The target is the ribosome maturation factor RimP from Pyrodictiaceae: MMGCKSRLKELIGEELSEEDICKIAVFAVKALKPVLDRVRLPLRGLDYFEIDPEGPRVIVKLVKPVDLVAEAYIDMSPDGVELSLELALEPGLNKSRVETMLANRIEESGEFMGVREYDLSYDPQRGTLTMLFESNLVTELPSVNVIKEIVTDVVSQLQGRG

The starting binder is a nanobody: QVQLVESGGGLVQPGGSLRLSCAASGITGRIRRMGWYRQAPGKQRELVARSYRRQPDEYADSVKGRFTISRDNDKSTVYLQMNSLKPEDTAVYYCNIRTFNPGRLRTTDSWGQGTQVTVSS

Predicted structure:
Amino acid sequence: MMGCKSRLKELIGEELSEEDICKIAVFAVKALKPVLDRVRLPLRGLDYFEIDPEGPRVIVKLVKPVDLVAEAYIDMSPDGVELSLELALEPGLNKSRVETMLANRIEESGEFMGVREYDLSYDPQRGTLTMLFESNLVTELPSVNVIKEIVTDVVSQLQGRG
Amino acid sequence: QVQLVESGGGLVQPGGSLRLSCAASGITGRIRRMGWYRQAPGKQRELVARSYRRQPDEYADSVKGRFTISRDNDKSTVYLQMNSLKPEDTAVYYCNIRTFNPGRLRTTDSWGQGTQVTVSS
């Protein structure tokens, strides 16, 4: 079997101790697989990882846009996980209405029961929606497919009411 | 740049109380969570308490029922009320604030310099 060091070095492009590489690789695979399976995105490798006072962090970035998902990050550490998304929407929607309708849908849905914190920011000039979800475990992060359904539905309601 | 200033530490007898404060300035973006950590000599930094918007506040088992986290959003300040203090609570206490800046699409942790709490008879 190929060792953790050679696979991680290939993805990151820098050398770490073999023990640290293996710990990071095991954590990343166990944490990433359920999320990647949900969103059906290929793993393009780790663009970057960061060590901070709370312990090692593994940050994985979406390599190519998929549907309306222009950018995505998964940030994993021993004390929690975060899913960040940038969605490409229509510009010119009402910022307050987009954010309020999305928040209402999130609060109504059981898909988000495991979310400890979230944030929404719609930029009407760019037509971009930024979303951040934080959970204790990767399996408690919301499905990106459900997120896309909710976002598409909200946008349709705002545009169809004309 | 976010700056965090802790205050309220000091020397106290077992069974005593202290209230720590952490004032944040220079915040760009939204505060996602606020928390207190501590580090005793020769030990790893550990979580003490964390305040969330959507979930109940989180506490280390060793401080449940004795410590209470709270915050004043108008002043961007987080507090830690510490009651029934024990010698094992002796540590440097650090404030942590996690912010989200939509332009970066990622969160950033900011840490204070720490305030010493010593519980000794």
């Amino acid at each position: 079997m190929m060792g953790c060091k050679s696979r991680l070095k290939e993805l990151i492009g820098e050398e770490l101790s073999e023990e640290d590489i293996c710990k990071i690789a095991v954590f990343a695979v166990k944490a990433l697989k359920p999320v990647l399976d949900r969103v059906r995105l290929p793993l393009r490798g780790l663009d970057y990882f960061e060590i901070d006072p709370e312990g090692p962090r593994v940050i994985v970035k979406l390599v190519k846009p998929v549907d309306l998902v222009a950018e995505a990050y998964i940030d994993m550490s021993p004390d929690g996980v975060e899913l960040s998304l940038e969605l490409a929407l229509e510009p010119g929607l009402n910022k307050s209405r987009v954010e309020t309708m999305l928040a209402n849908r999130i609060e109504e849905s059981g898909e988000f029961m495991g979310v400890r914190e979230y944030d929404l920011s719609y930029d009407p000039q760019r037509g971009t929606l930024t979303m951040l979800f934080e959970s204790n475990l990767v399996t408690e992060l919301p499905s990106v497919n459900v997120i896309k359904e909710i976002v598409t539905d909200v946008v349709s309601q705002l545009q169809g009411r004309g | 740049q976010v700056q965090l200033v802790e205050s309220g530490g000091g020397l106290v007898q077992p069974g005593g109380s202290l209230r720590l404060s952490c004032a944040a300035s220079g915040i760009t973006g939204r505060i996602r969570r606020m928390g207190w950590y501590r580090q005793a000599p020769g030990k790893q930094r550990e979580l003490v308490a964390r305040s969330y918007r959507r979930q109940p506040d989180e506490y280390a088992d060793s401080v449940k029922g004795r410590f209470t986290i709270s915050r004043d959003n108008d002043k961007s300040t987080v507090y830690l009320q510490m009651n029934s203090l024990k010698p094992e609570d002796t540590a440097v206490y650090y404030c942590n604030i996690r912010t989200f800046n939509p332009g970066r699409l990622r969160t950033t942790d900011s840490w204070g310099q720490g305030t010493q709490v010593t519980v000794s008879s």

The site lies mostly on RimP's β-strands, where acidic Glu82, Glu117, Asp119 and Glu134 share a surface with Tyr73, Arg116 and Leu132. A target loop adds Asp79. Numbering runs sequentially along each chain, without an antibody scheme.

All structures and outcomes here are computed rather than measured, so real binding may differ. Each variant changes the nanobody and is compared with the parent sequence, the best design up to that point.

## Position 105

What does L105A do? In CDR3, Leu105 lies against target Glu71, Tyr73, Ser84, Leu85, Glu86 and Thr130. The variant comes out behind in the prediction, with no reliable binding arrangement. Alanine may do too little to hold this loop in place.

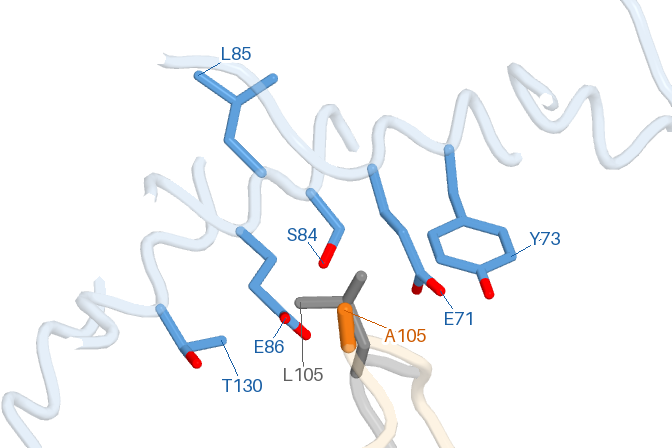
L105A, with the old side chain gray, the new one orange and target residues, including Tyr73 and Ser84, blue. Each close-up shows one of several predicted models, with close polar atoms joined by dashes; a bond that most other predictions lack is treated as absent in the text.

## Positions 30, 32 and 50

How does R30K/R32K/R50D fare? These arginines form salt bridges with target Asp119, Glu134 and Asp79, respectively. Predicted affinity falls, and the complex cannot be modelled confidently. Asp50 might repel target Asp79, or the lysines may not reproduce arginine's hydrogen bonds.

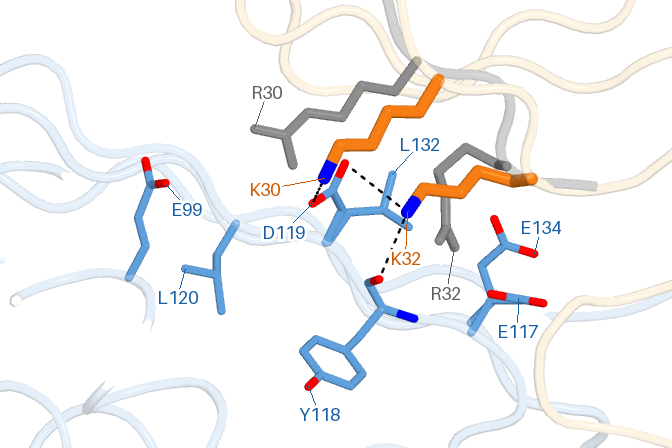
R30K and R32K near target Asp119 and Glu134.

## Positions 53 and 100

What about R53K/F100W? Arg53 forms a salt bridge with target Glu117, while Phe100 rests on target Asp119, Thr130 and Leu132. The pair is predicted to boost binding greatly and becomes the parent sequence.

Trp100 keeps those contacts and adds target Leu120 and Ser121. Lys53 retains only a backbone hydrogen bond to target Glu117, and the binder's Tyr37 now meets target Asp79. The broader ring plausibly covers the strands better, though neither change is tested alone.

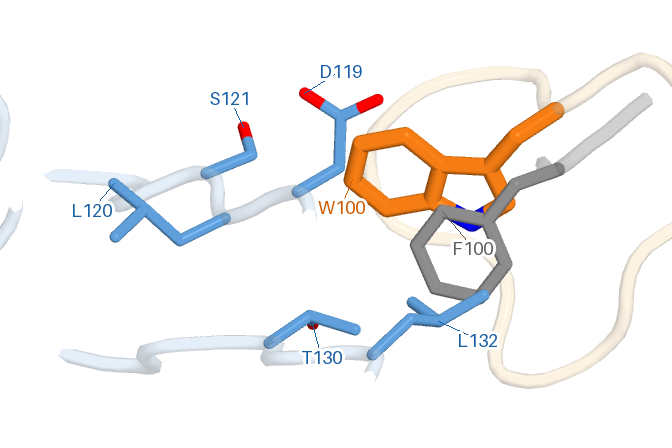
F100W against target Asp119, Leu120, Ser121, Thr130 and Leu132.

## Positions 30 and 33

What follows from R30P/R33S? Arg30 pairs with target Asp119, and Arg33 with target Asp79 and Glu134. The variant underperforms badly in silico and has no dependable placement. Removing two positive charges from an acidic interface is a likely cause, and proline may also distort CDR1.

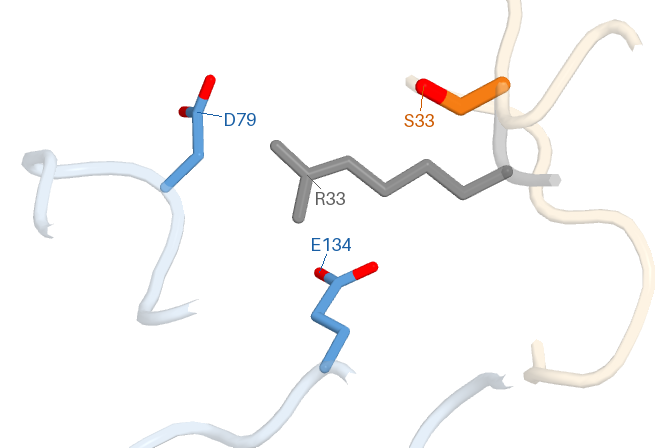
R33S beside target Asp79 and Glu134.

## Position 30

What does R30F do by itself? It replaces the arginine paired with target Asp119, and is predicted to diminish binding. Phe30 finds no lasting partner, while several CDR2 contacts rearrange. A large nonpolar ring probably suits this charged spot poorly.

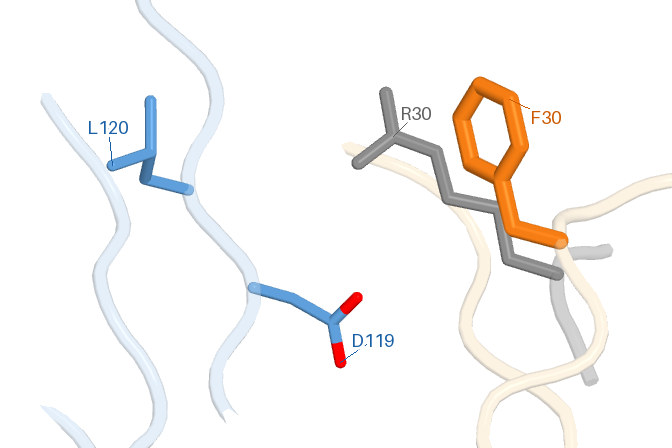
R30F near target Asp119 and Leu120.

## Positions 50 and 100

How does R50N/W100L compare? Arg50 hydrogen bonds to the backbone of target Asp79, and Trp100 spans the patch from target Asp119 to Leu132. Predicted affinity falls sharply. Asn50 makes no stable contact, and Leu100 reaches only target Asp119 and Leu132. Reduced coverage is a plausible cause, although either change could contribute.

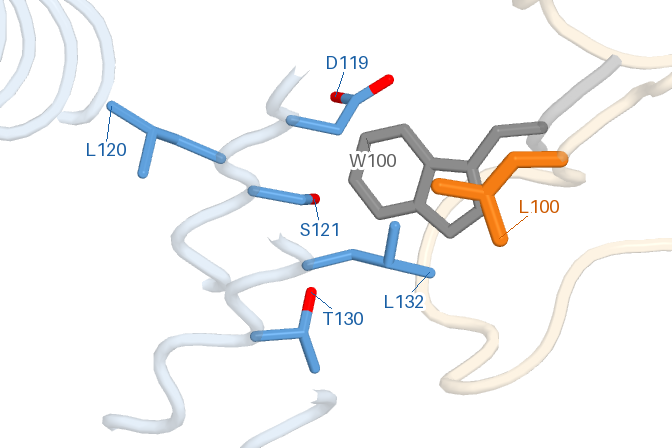
W100L with target Asp119, Ser121, Thr130 and Leu132.

## Positions 32, 105 and 107

What happens with R32D/L105E/T107S? Arg32 pairs with target Glu134, Leu105 sits by target Tyr73 and Glu86, and Thr107 hydrogen bonds to target Glu82. The combination is predicted to be highly damaging.

Asp32 lies close to target Glu82 and Asp119, Glu105 touches only target Tyr73, and Ser107 preserves the hydrogen bond. Repulsion between the added acids and this acidic surface seems likely.

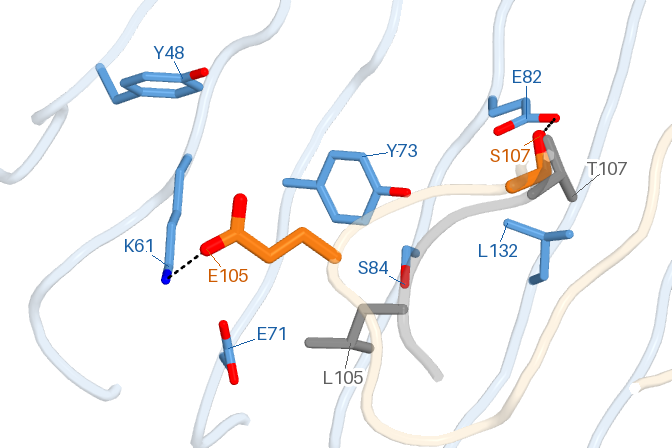
L105E and T107S near target Tyr73, Glu82 and Ser84.

## Positions 30, 55 and 57

Where does R30T/Q55D/D57P land? Arg30 pairs with target Asp119, Gln55 bonds to the backbone of target Val115, and Asp57 has no regular partner. The variant comes out behind in the prediction.

Thr30 only grazes target Asp119, Asp55 leans on target Arg116 without the backbone bond, and Pro57 stays unengaged. The binder's Thr107 also releases target Glu82, so several small losses may add up.

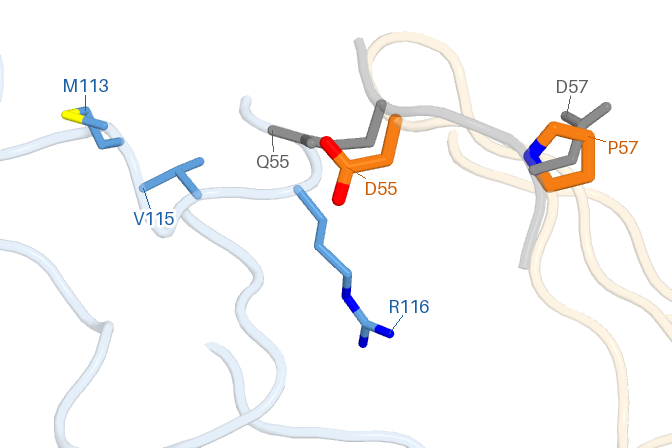
Q55D and D57P with target Met113, Val115 and Arg116.

## Positions 102 and 106

What is the effect of P102S/R106W? Pro102 brushes target Ser121, and Arg106 pairs with target Glu50 while near target Arg57. The variant underperforms by a wide margin in silico. No trustworthy complex emerges to explain why, though a lost charge pair or a reshaped CDR3 is possible.

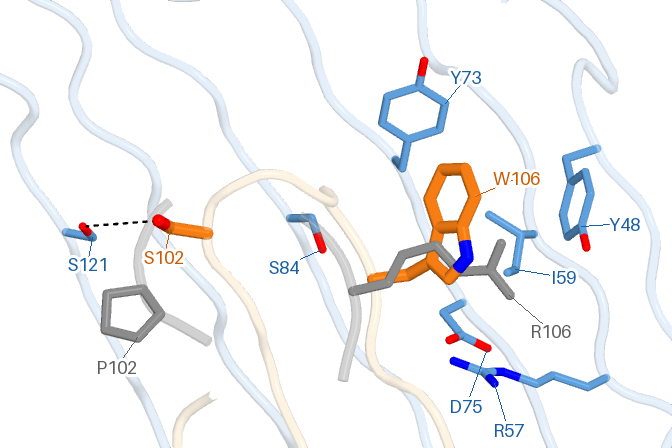
P102S and R106W with target Arg57, Tyr73 and Ser121.

## Positions 52, 103 and 105

How does Y52N/G103E/L105F do? Tyr52 rests on target Arg116 and Glu117, Gly103 skims target Ser121 and Thr130, and Leu105 makes a backbone hydrogen bond to target Ser84. Together the changes are predicted to diminish binding.

Asn52 makes little contact and Glu103 nothing steady. Phe105 packs broadly, but its backbone bond moves to target Tyr73. That shift, or the extra negative charge, may be responsible.

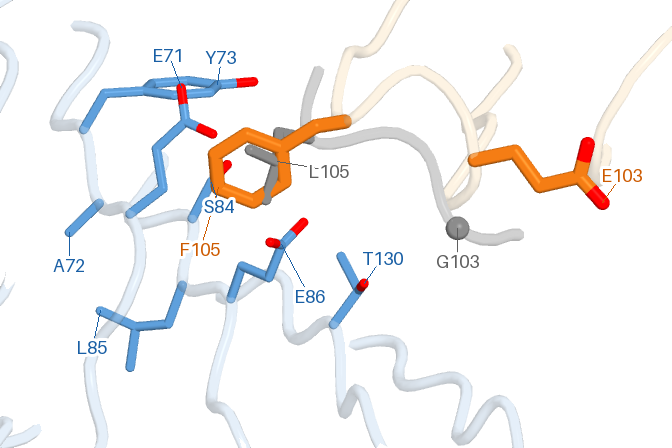
G103E and L105F near target Tyr73, Ser84 and Thr130.

## Positions 53, 100 and 107

What comes of K53Y/W100L/T107L? Lys53 bonds through its backbone to target Glu117, Trp100 covers the patch around target Leu132, and Thr107 bonds to target Glu82. Predicted affinity falls steeply, leaving the binder's placement uncertain. Leucine lacks both tryptophan's broad face and threonine's hydroxyl, and either loss could matter.

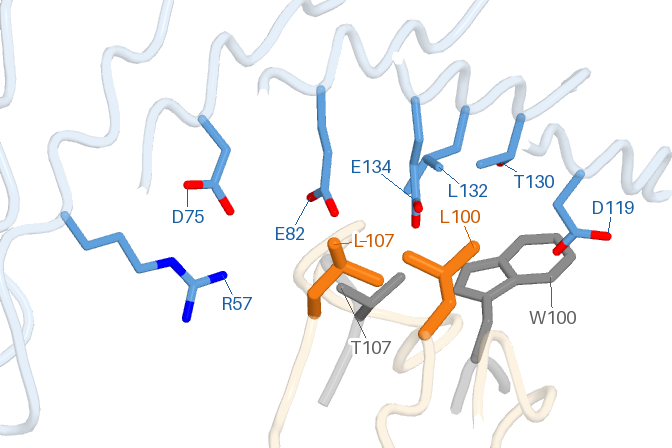
W100L and T107L with target Glu82, Asp119 and Leu132.

## Positions 30 and 52

What does R30H/Y52N bring? Arg30 pairs with target Asp119, and Tyr52 lies on target Arg116 and Glu117. The changes are predicted to be tolerated, with no clear gain, so the parent sequence stays. His30 hardly reaches target Asp119, while Asn52 still contacts target Arg116. Apparently neither original side chain is indispensable.

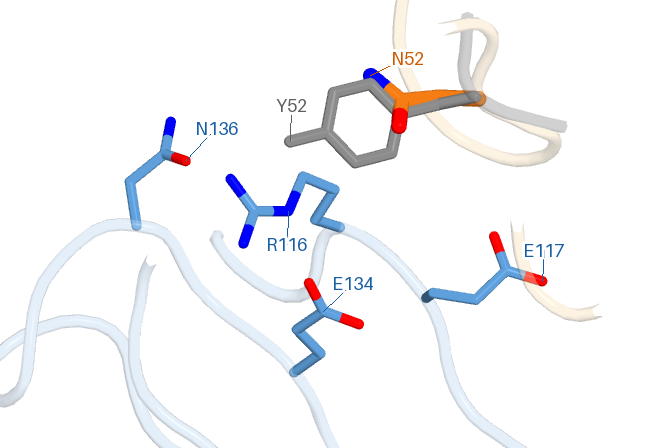
Y52N beside target Arg116 and Glu117.

## Positions 50, 55 and 58

What about R50H/Q55V/E58K? Arg50 and Gln55 bond to the target backbone at Asp79 and Val115, and Glu58 lightly touches target Arg116 and Asn136. The variant comes out about level in the prediction and is not kept.

His50 and Val55 rest against target Asp79 and Arg116, respectively. Their packing may offset the lost bonds and the like charge that Lys58 brings near target Arg116.

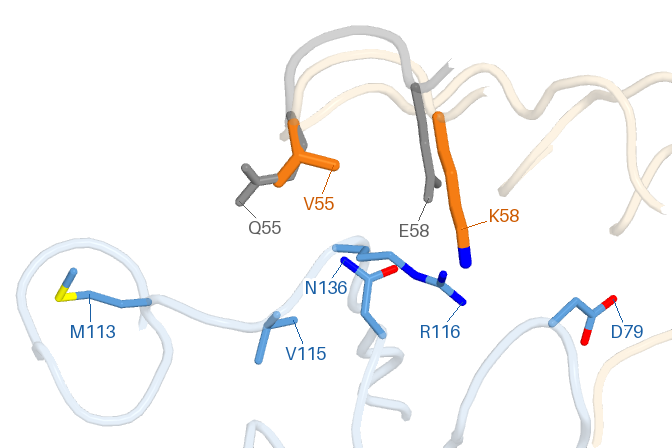
Q55V and E58K near target Val115, Arg116 and Asn136.

## Position 107

How does T107S fare alone? Thr107 both touches and hydrogen bonds to target Glu82. The change is predicted to be advantageous and joins the parent sequence. Ser107 keeps that bond and adds another through its own backbone. Dropping the methyl group may let the loop settle closer to the carboxylate.

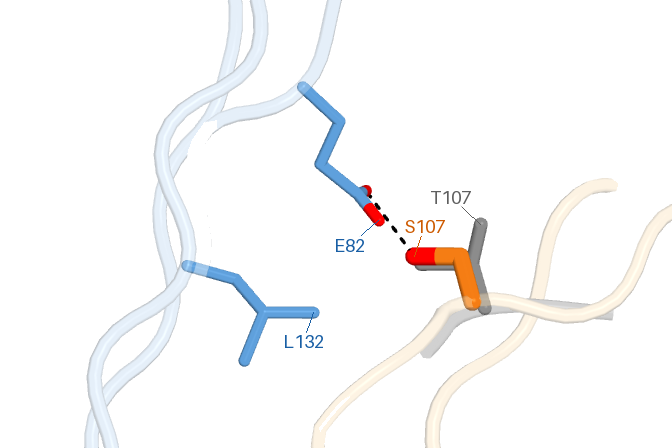
T107S with target Glu82 and Leu132.

## Positions 50 and 53

What does R50L/K53R do? Arg50 bonds to the backbone of target Asp79, and Lys53 contacts target Glu117. The variant underperforms in silico. Arg53 gains salt bridges to target Glu117 and Asp119, but Leu50 has no consistent partner. Disengaging position 50 may outweigh the new pairings, though the two effects cannot be separated.

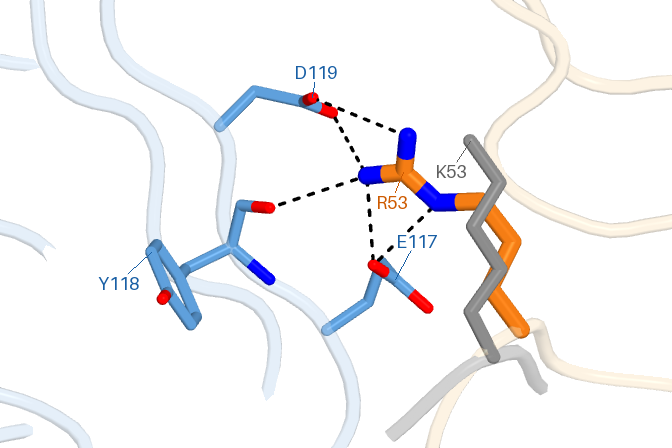
K53R beside target Glu117, Tyr118 and Asp119.

## Positions 55, 103 and 105

How does Q55S/G103P/L105P compare? Gln55 contacts target Val115 and Arg116, Gly103 grazes target Thr130, and Leu105 covers the patch around target Tyr73. Predicted affinity rises, and all three changes are carried forward.

Ser55 bonds to the backbone of target Arg116, which also gains a bond from the binder's Pro56. Pro103 remains peripheral. Pro105 packs only against target Tyr73 but keeps the backbone bond to target Ser84. The prolines may stiffen CDR3 in a suitable shape, or the benefit may come from CDR2.

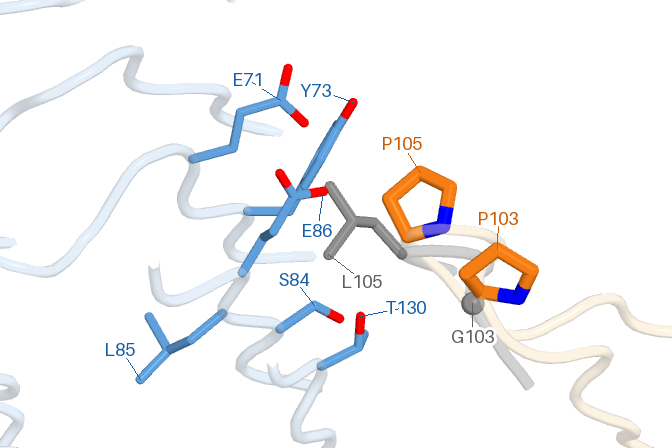
G103P and L105P near target Tyr73, Ser84 and Thr130.

## Positions 52, 103 and 109

What happens with Y52G/P103R/D109N? Tyr52 contacts target Arg116, Glu117 and Glu134, while Pro103 and Asp109 just brush target Thr130 and Arg57. The variant comes out far behind in the prediction.

The binder shifts, Gly52 and Asn109 make only faint contacts, and Arg103 approaches target Arg126. Looser loops and charge repulsion could both contribute.

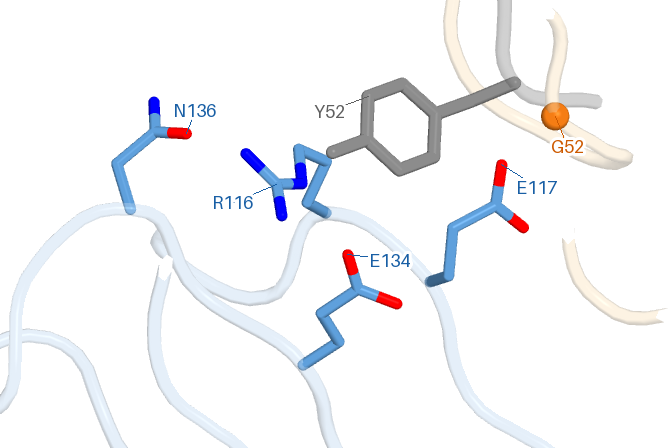
Y52G with target Arg116, Glu117 and Glu134.

## What RimP asks of a binder

The best design carries R53K/Q55S/F100W/G103P/L105P/T107S. It far outperforms the starting nanobody in silico, with a confidently modelled interface.

Its sequence is: QVQLVESGGGLVQPGGSLRLSCAASGITGRIRRMGWYRQAPGKQRELVARSYKRSPDEYADSVKGRFTISRDNDKSTVYLQMNSLKPEDTAVYYCNIRTWNPPRPRSTDSWGQGTQVTVSS

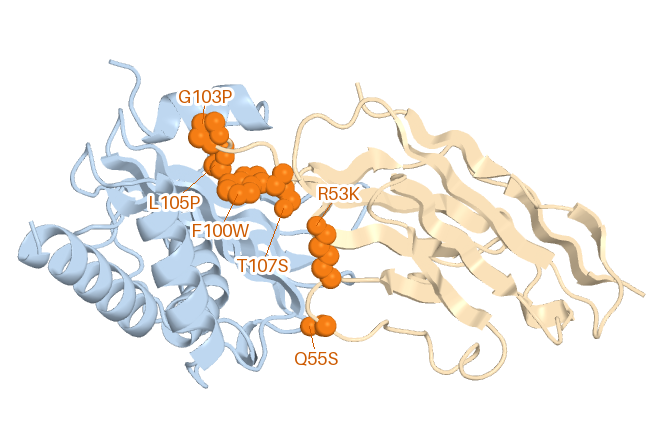
The final complex, with the target pale blue, the binder pale orange and changed side chains as orange spheres.

The predictions favor positive charge facing the target's Glu82, Asp119 and Glu134, supplied in particular by the binder's Arg32 and Arg33. In CDR3 they favor a broad aromatic ring at 100 and a small hydroxyl side chain at 107, where serine is the only gain traced to a single change. Binder position 105 does well with leucine, or with proline alongside Pro103 and Ser55, in both cases keeping a backbone bond to target Ser84. CDR2 holds target Val115 to Glu117 largely through backbone hydrogen bonds and accepts some variety at 50, 52 and 55.

The predictions disfavor acids at binder positions 32, 50 and 105, leucine at 100, alanine at 105 and phenylalanine at 30. Only the last two are tested alone, so the other warnings are less certain.